Biochemist: The target is annotated as an aspartyl-tRNA amidotransferase from a candidate bacterial phylum, and this sequence may be one domain of it: MSLLETLRIDMKTAIKAGNTDIVQILKIVLATIQNAQISSDKELTDTDIQKILRKETNKIEDSISQYSKMGRKDLVKSEKKDLEIMRKYLPELMNDKEIKEVVSKKITQLGVKDIKEIGKVMGVVMKELNGKADGNSVRNIVQEMLNNG

The starting minibinder has 66 residues: SRRYDNLSPYYYYKMQKELQAVSEDFDKEYERLLRKGDADDKAVDELVDRFDRRLERIIDRYLAAQ

The two are predicted to dock like this:
């Protein structure tokens, strides 16, 4: 069952149960995915949908940071609830240690030692880590490893 | 880049207003189902399907206008 189908089923379940907080966040999620699907040249994969959800969770995390600085604990609590609901559909992002392990393996497999080949390494690594790791973190780690070699 | 990125700010604003209206209509229908206790599978399916179709028609219309 696709992630999109799962989101739709969970929304219908939440409607029947009267779980309004879940209904509202899934409404936003489905609208965002539908918008991306219509404007895409290809059918969105589960990984594509996870990237979309990750972008939405990043926005929520930014809002939490801003509301915390403003002392708005009420808004922080509300945003954290939304974040928790969305995280159900996402794998945990890899930490730097986990990213380093994958990057190190791919650099070895490709036989790359020169920073000039960073694009080759990034292409392979991002394909494997698509939606599982922060792209800037991956790039920084790849640069680190190729510069230290 | 996606065709959606090329909408003028005016058309983007108009599209967002129409999407907002769809969201508000969804909320009204959802609240009606809660109030009546009428949450059978058909009513719920129709609500979600109507929401999806209205979003699709609005987005397609504005993308086609580009």
């Amino acid at each position: 069952m696709s992630l999109l189908e799962t989101l739709r089923i969970d929304m219908k379940t939440a409607i029947k149960a009267g779980n309004t907080d879940i209904v509202q966040i899934l409404k936003i999620v489905l609208a965002t995915i539908q918008n991306a699907q219509i404007s895409s040249d290809k059918e969105l994969t589960d990984t594509d949908i996870q990237k979309i959800l990750r972008k939405e969770t990043n926005k929520i995390e930014d809002s939490i940071s801003q509301y915390s600085k403003m002392g708005r604990k009420d808004l922080v609590k509300s945003e954290k609830k939304d974040l928790e609901i969305m995280r159900k559909y996402l794998p945990e992002l890899m930490n730097d240690k986990e990213i380093k392990e994958v990057v190190s393996k791919k650099i070895t497999q490709l036989g790359v030692k020169d920073i000039k080949e960073i694009g080759k390494v990034m292409g392979v690594v991002m394909k494997e880590l698509n939606g599982k790791a922060d792209g800037n973190s991956v790039r920084n780690i790849v640069q680190e490893m190729l510069n230290n070699g | 880049s996606r065709r959606y990125d090329n909408l003028s700010p005016y058309y983007y604003y108009k599209m967002q207003k129409e999407l907002q209206a769809v969201s508000e209509d969804f909320d009204k229908e959802y609240e009606r189902l809660l109030r009546k206790g009428d949450a059978d599978d058909k009513a719920v399916d129709e609500l979600v399907d109507r929401f999806d179709r209205r979003l699709e028609r609005i987005i397609d219309r504005y993308l086609a206008a580009q």

What is the site like?

Structural biologist: It is mostly helical. The target offers hydrophobic Met11, Ile15, Val23, Leu30, Ala31 and Ile38, basic Arg8, Lys12, Lys16 and Lys27, and polar Gln34, Asn35 and Gln37. Two binder helices lie against it. All structures and outcomes here come from computed predictions, not measurements.

Biochemist: Take Y4L, S23D, L55V and L63I. Binder Tyr4 rests on target Asn35, Ser23 hydrogen-bonds to Lys27, Leu55 meets Ala31, and Leu63 grazes Ile38 and Ser39. What effect do you expect?

Structural biologist: They are expected to diminish binding. The pose shifts, and none of the new residues holds a steady contact. Valine may be too short to reach target Ala31. We keep the starting design as the baseline.

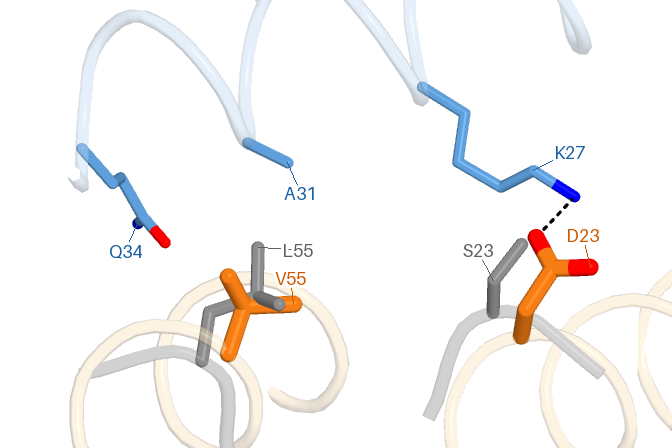
L55V and S23D near target Lys27, Ala31 and Gln34, with old side chains gray, new ones orange and target residues blue. Throughout, dashed lines are the polar contacts of just the one model drawn; the description keeps to bonds found in a majority of the models.

Biochemist: Good or bad: R2L, L34Q, F51D and E56Y? Binder Arg2 and Leu34 only brush the target, Phe51 lies against its Lys27, and Glu56 against its Gln34 and Ile38.

Structural biologist: Very bad, in the prediction, with no reliable pose. Replacing the ring at binder position 51 with a small charged group may remove important packing, though the changes cannot be separated.

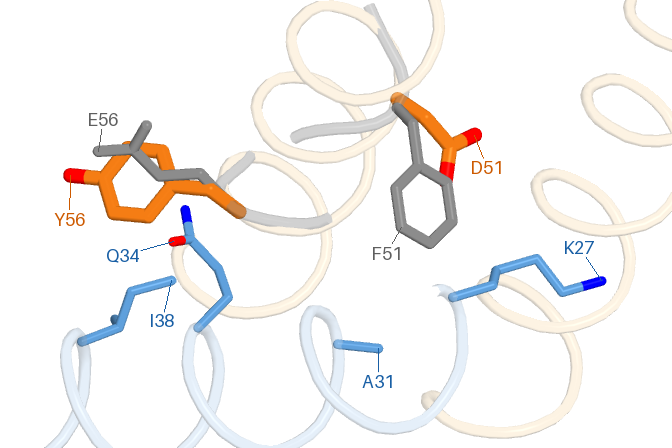
E56Y and F51D laid onto the earlier pose, near target Lys27, Ala31, Gln34 and Ile38.

Biochemist: Do L19F and L63Q make a better or worse binder? Leu19 has no steady partner, and Leu63 only skims target Ile38 and Ser39.

Structural biologist: A better one, as modelled, and the new baseline. Phe19 covers target Ala31, Gln34 and Asn35. Gln63 packs on Ile38 and hydrogen-bonds to the target backbone at Gln37 and Ser40. The larger ring probably fills unused space, while the amide makes bonds that leucine's side chain cannot.

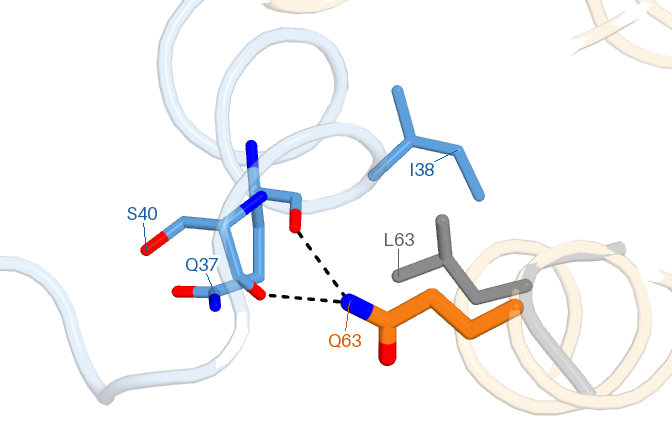
L63Q near target Gln37, Ile38 and Ser40, with the old binder laid onto the new pose.

Biochemist: How do F51Y and Q66M affect affinity? Binder Phe51 now contacts target Lys27 and Leu30, and Gln66 hydrogen-bonds to the backbone of Ile38.

Structural biologist: They are predicted to raise it, so both carry forward. Tyr51 still packs on target Lys27 and adds a hydrogen bond to its backbone, presumably through the hydroxyl. Met66 trades a polar contact for hydrophobic packing on Ile38. Either could account for the gain.

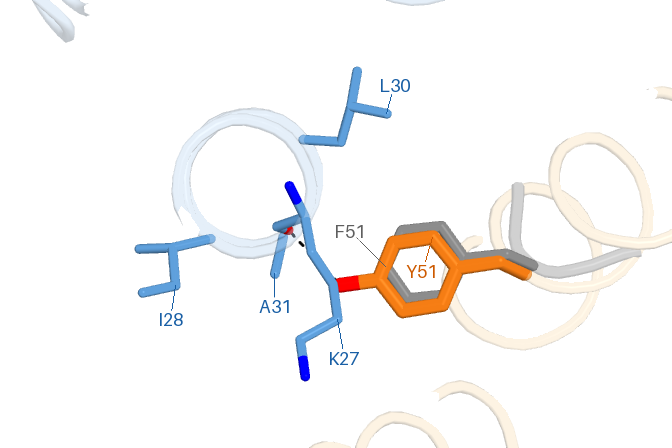
F51Y beside target Lys27, Ile28, Leu30 and Ala31.

Biochemist: Does it bind better with Y12R and V48G? Binder Tyr12 hardly reaches target Asn35, while Val48 sits on Met11 and Lys12.

Structural biologist: No, predicted binding is about the same, and the baseline stays. Arg12 finds no steady partner, Gly48 makes only slight contact, and binder Asp45 loses its salt bridge to target Lys12. Neighbours may compensate: binder Leu47 reaches Ile15, Tyr51 reaches Met11, and Glu56 pairs with Arg8.

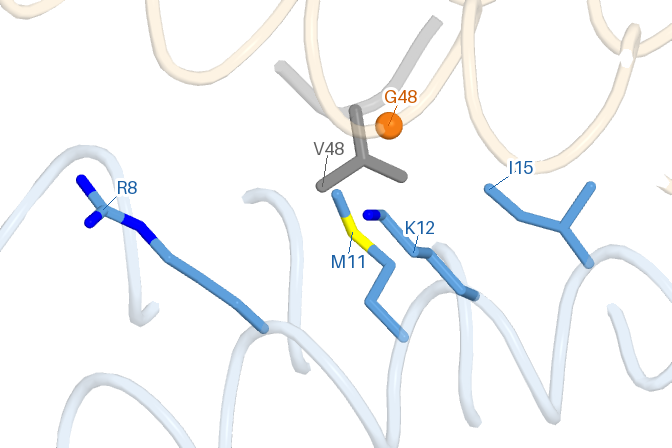
V48G near target Arg8, Met11, Lys12 and Ile15.

Biochemist: Characterise D41E with L55F. Binder Asp41 forms a salt bridge with target Lys16, and Leu55 packs against Ala31 and Gln34.

Structural biologist: Severely impaired binding is predicted. Both new residues keep the old partners, but binder Phe19 loses target Ala31, Ile59 loses Gln37, and Met66 loses Ile38. A bulky ring at position 55 may wedge the helices away from the target.

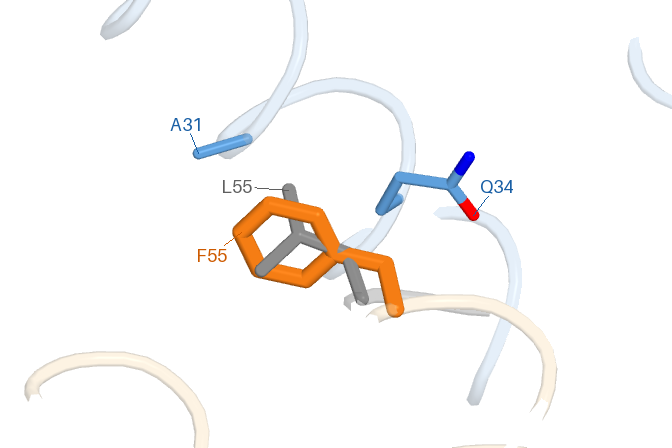
L55F against target Ala31 and Gln34.

Biochemist: What should I expect from F19N, D41V, V44I and Q63Y? Binder Phe19 covers target Ala31, Gln34 and Asn35, Asp41 pairs with Lys16, Val44 contacts Lys12, Ile15 and Lys16, and Gln63 bonds to the backbone around Ile38.

Structural biologist: Binding is expected to fall sharply, and no dependable pose emerges. Removing a packing ring, a charge partner and a hydrogen-bonding amide together probably costs too much.

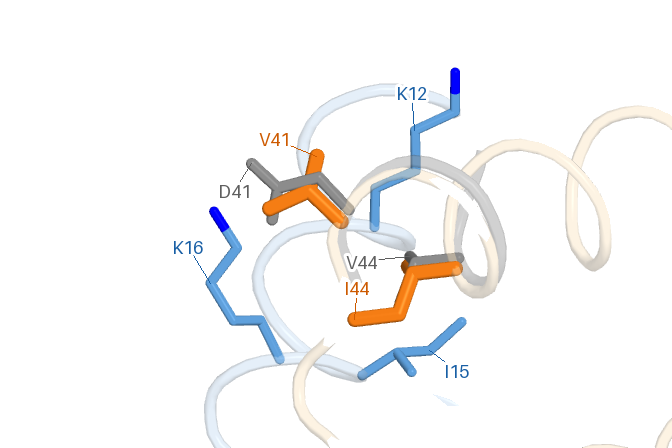
V44I and D41V near target Lys12, Ile15 and Lys16.

Biochemist: Are L34F and V44I good or bad? Binder Leu34 brushes target Gly18 and Thr20, and Val44 sits as before.

Structural biologist: Bad for predicted binding. Phe34 gains packing on target Ile15 and Gly18, and Ile44 keeps valine's partners, so the contacts do not explain the decline.

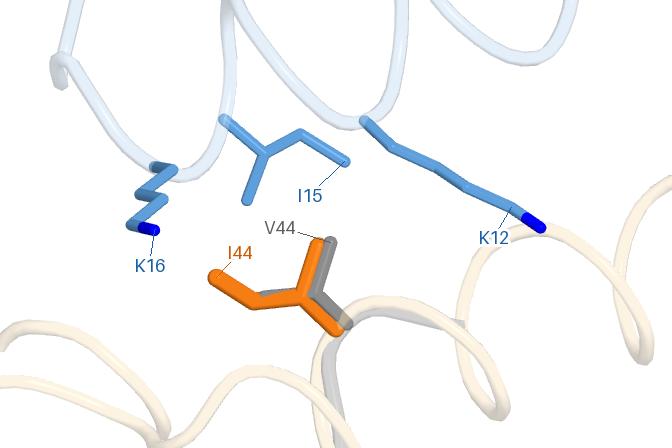
V44I against target Lys12, Ile15 and Lys16.

Biochemist: Better or worse with D45S and V48K? Binder Asp45 pairs with target Lys12, and Val48 rests on Met11 and Lys12.

Structural biologist: A far worse binder in the model, which cannot place it confidently. The design with glycine at 48 coped without valine or that salt bridge, so I suspect the added positive charge near target Arg8 and Lys12, compounded by removing an acid.

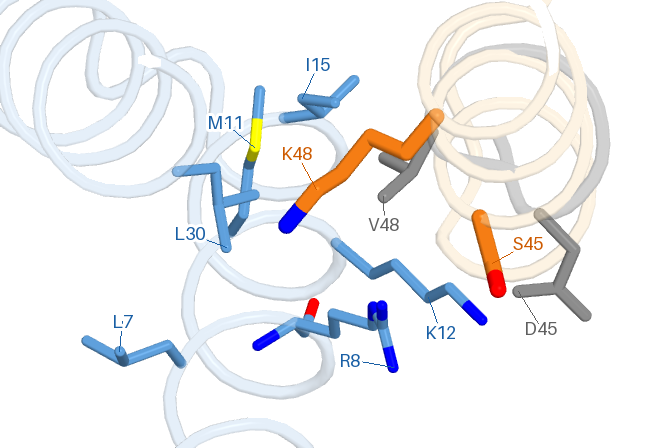
V48K and D45S laid onto the earlier pose, near target Arg8, Met11, Lys12 and Ile15.

Biochemist: What do M15N and A39I do to affinity? Binder Met15 lightly touches target Asn35 and Ile38, and Ala39, in a loop, grazes Lys16.

Structural biologist: They probably lower it greatly, by prediction. Ile39 packs on target Lys16, but Asn15 has no steady contact and the pose shifts, taking binder Phe19 off Ala31 and Gln34. The local gain seemingly cannot offset that rearrangement.

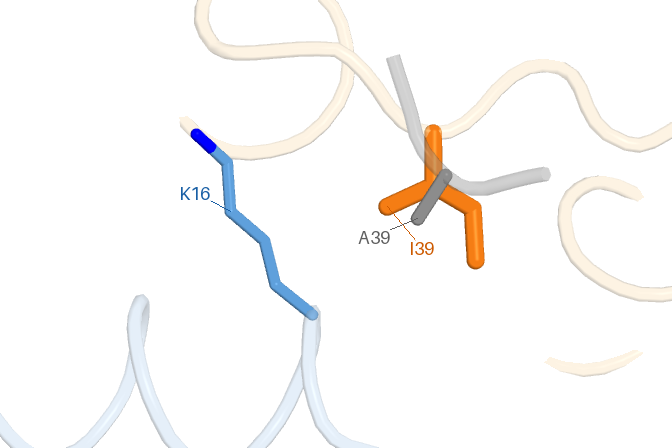
A39I beside target Lys16.

Biochemist: Is binding better with R2N, S23M, D25A and I59K? Binder Arg2 and Asp25 lack steady contacts, Ser23 hydrogen-bonds to target Lys27, and Ile59 lies on Gln34, Gln37 and Ile38.

Structural biologist: Yes, it is predicted to be better, and this becomes the baseline. Met23 spreads across target Lys27, Ile28 and Ala31. Lys59 keeps isoleucine's partners, presumably using its long carbon chain, while Asn2 and Ala25 stay uninvolved. Binder Tyr51 also gains Met11 and Leu30. Methionine's reach is a plausible cause, but is not isolated.

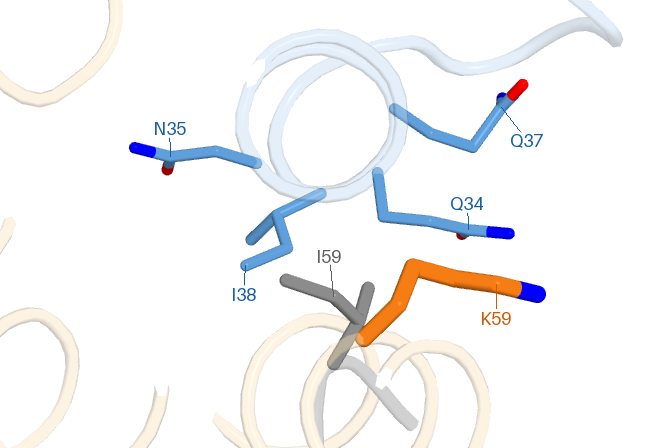
I59K near target Gln34, Asn35, Gln37 and Ile38.

Biochemist: How would you characterise Y4R with K14R? Binder Tyr4 now lies on target Ile38 and Ser39, and Lys14 has no steady contact.

Structural biologist: Essentially unchanged binding, as computed, so neither is kept. Arg4 merely brushes target Ser39, and Arg14 has no lasting partner. The tyrosine's packing appears dispensable here.

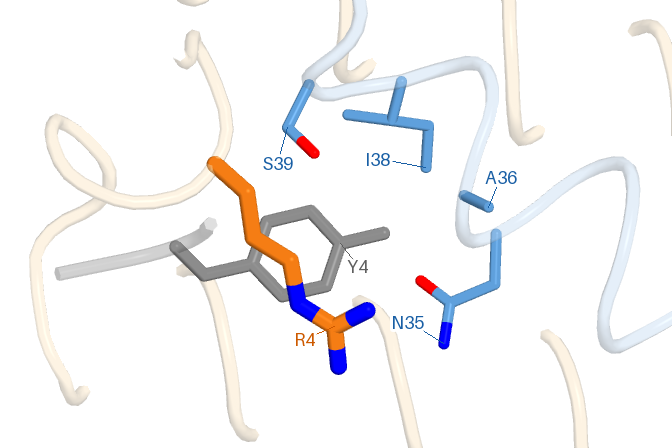
Y4R near target Asn35, Ala36, Ile38 and Ser39.

Biochemist: What is the expected effect of Y4R, Y11N, V44I and D52N? Binder Tyr4 and Val44 sit as described, Tyr11 has no steady partner, and Asp52 forms a salt bridge with target Arg8.

Structural biologist: They are expected to weaken binding greatly, leaving no trustworthy pose. Y4R was tolerated before, which points toward the others. Asparagine lacks the charge to pair with target Arg8, though V44I has also appeared in other poorer designs.

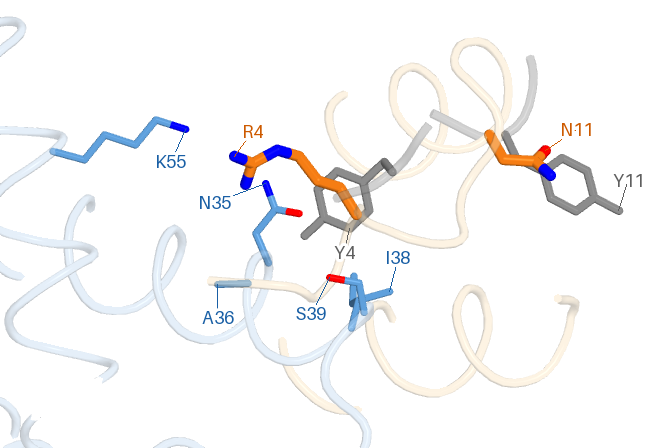
Y4R and Y11N laid onto the earlier pose, near target Asn35, Ala36, Ile38 and Ser39.

Biochemist: Good or bad: M23W and Y51L? Binder Met23 spans target Lys27, Ile28 and Ala31. Tyr51 packs on Met11, Lys27 and Leu30 and bonds to the Lys27 backbone.

Structural biologist: Very bad, according to the model. Trp23 still packs, on target Lys27, Leu30 and Ala31, but Leu51 loses steady contact, and binder Asp27 no longer bonds to Gln24. Leucine probably lacks the reach, and tryptophan may crowd its neighbours.

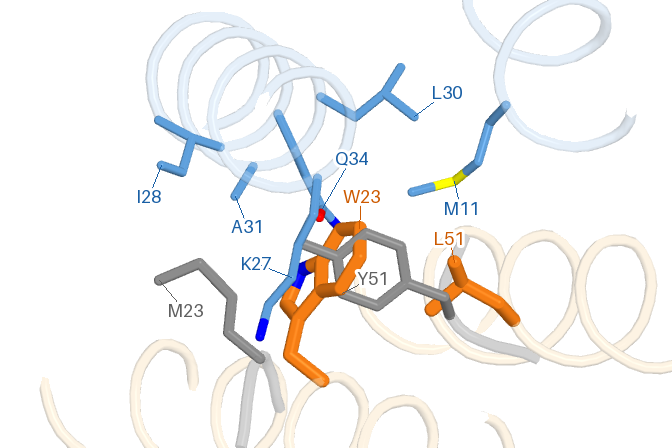
M23W and Y51L near target Met11, Lys27, Ile28, Leu30, Ala31 and Gln34.

Biochemist: Do Y4N and K59Q give a better or worse binder? Tyr4 covers target Ile38 and Ser39, and Lys59 runs along Gln34, Gln37 and Ile38.

Structural biologist: A much worse one is predicted, without a credible pose. Both amides offer less hydrophobic surface near target Ile38. Since position 4 accepted arginine and 59 accepted isoleucine, neither original residue seems uniquely required.

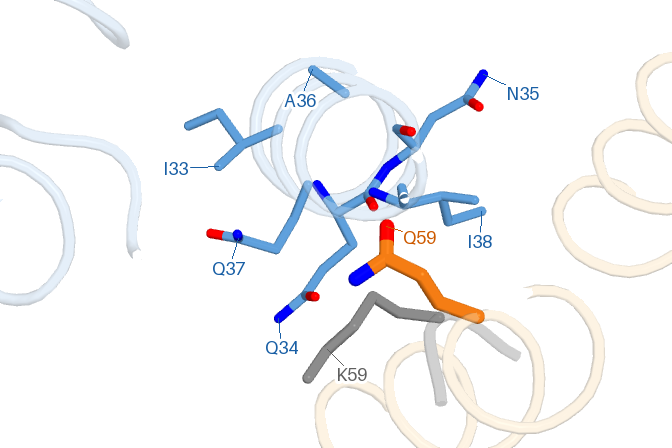
K59Q laid onto the earlier pose, near target Gln34, Gln37 and Ile38.

Biochemist: How do Y4R and D52G alter affinity? Binder Tyr4 contacts target Ile38 and Ser39, and Asp52 pairs with Arg8.

Structural biologist: Predicted affinity drops steeply, and the pose is again uncertain. With Y4R tolerated earlier, D52G is the likelier cause. Glycine can loosen a helix, and like asparagine it forfeits the salt bridge to target Arg8.

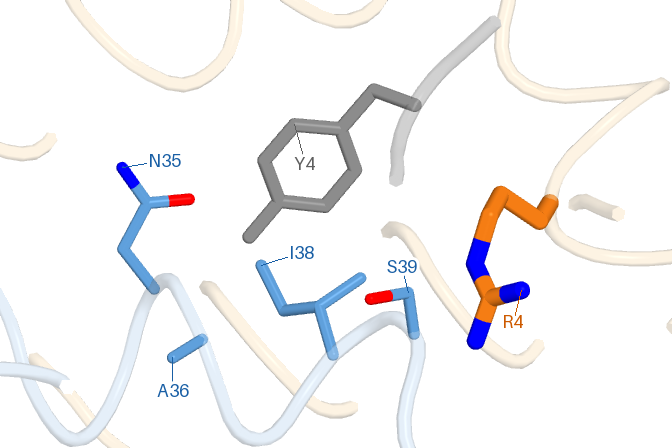
Y4R laid onto the earlier pose, near target Asn35, Ala36, Ile38 and Ser39.

Biochemist: Which design is best overall?

Structural biologist: The one carrying R2N, L19F, S23M, D25A, F51Y, I59K, L63Q and Q66M. It has a confidently modelled interface and is predicted to bind far better than the start: SNRYDNLSPYYYYKMQKEFQAVMEAFDKEYERLLRKGDADDKAVDELVDRYDRRLERIKDRYQAAM

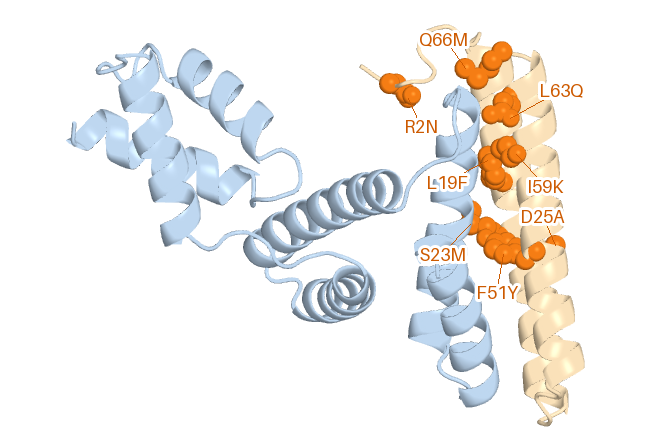
The final complex, with the target pale blue, the binder pale orange and side chains that differ from the start as orange spheres.

Biochemist: So what does this target want?

Structural biologist: The predictions favor acids facing its basic residues: binder Asp27 at Lys27, Asp41 at Lys16, Asp45 and Asp49 at Lys12, and especially Asp52 at Arg8. They favor aromatic binder residues Phe26, Tyr30 and Tyr51 over target Met11, Ile15, Val23 and Leu30, with Tyr51 also bonding to the backbone. Flexible Met23 and medium-sized Leu55 suit target Ala31. Around target Ile38, they favor packing from binder Phe19, Lys59 and Met66, plus backbone hydrogen bonds from Gln63.

They argue against losing the acid at binder position 52 or the ring at 51, putting a positive charge at 48, resizing Leu55, or enlarging Val44. Because the changes came in groups, these single-position preferences remain inferences.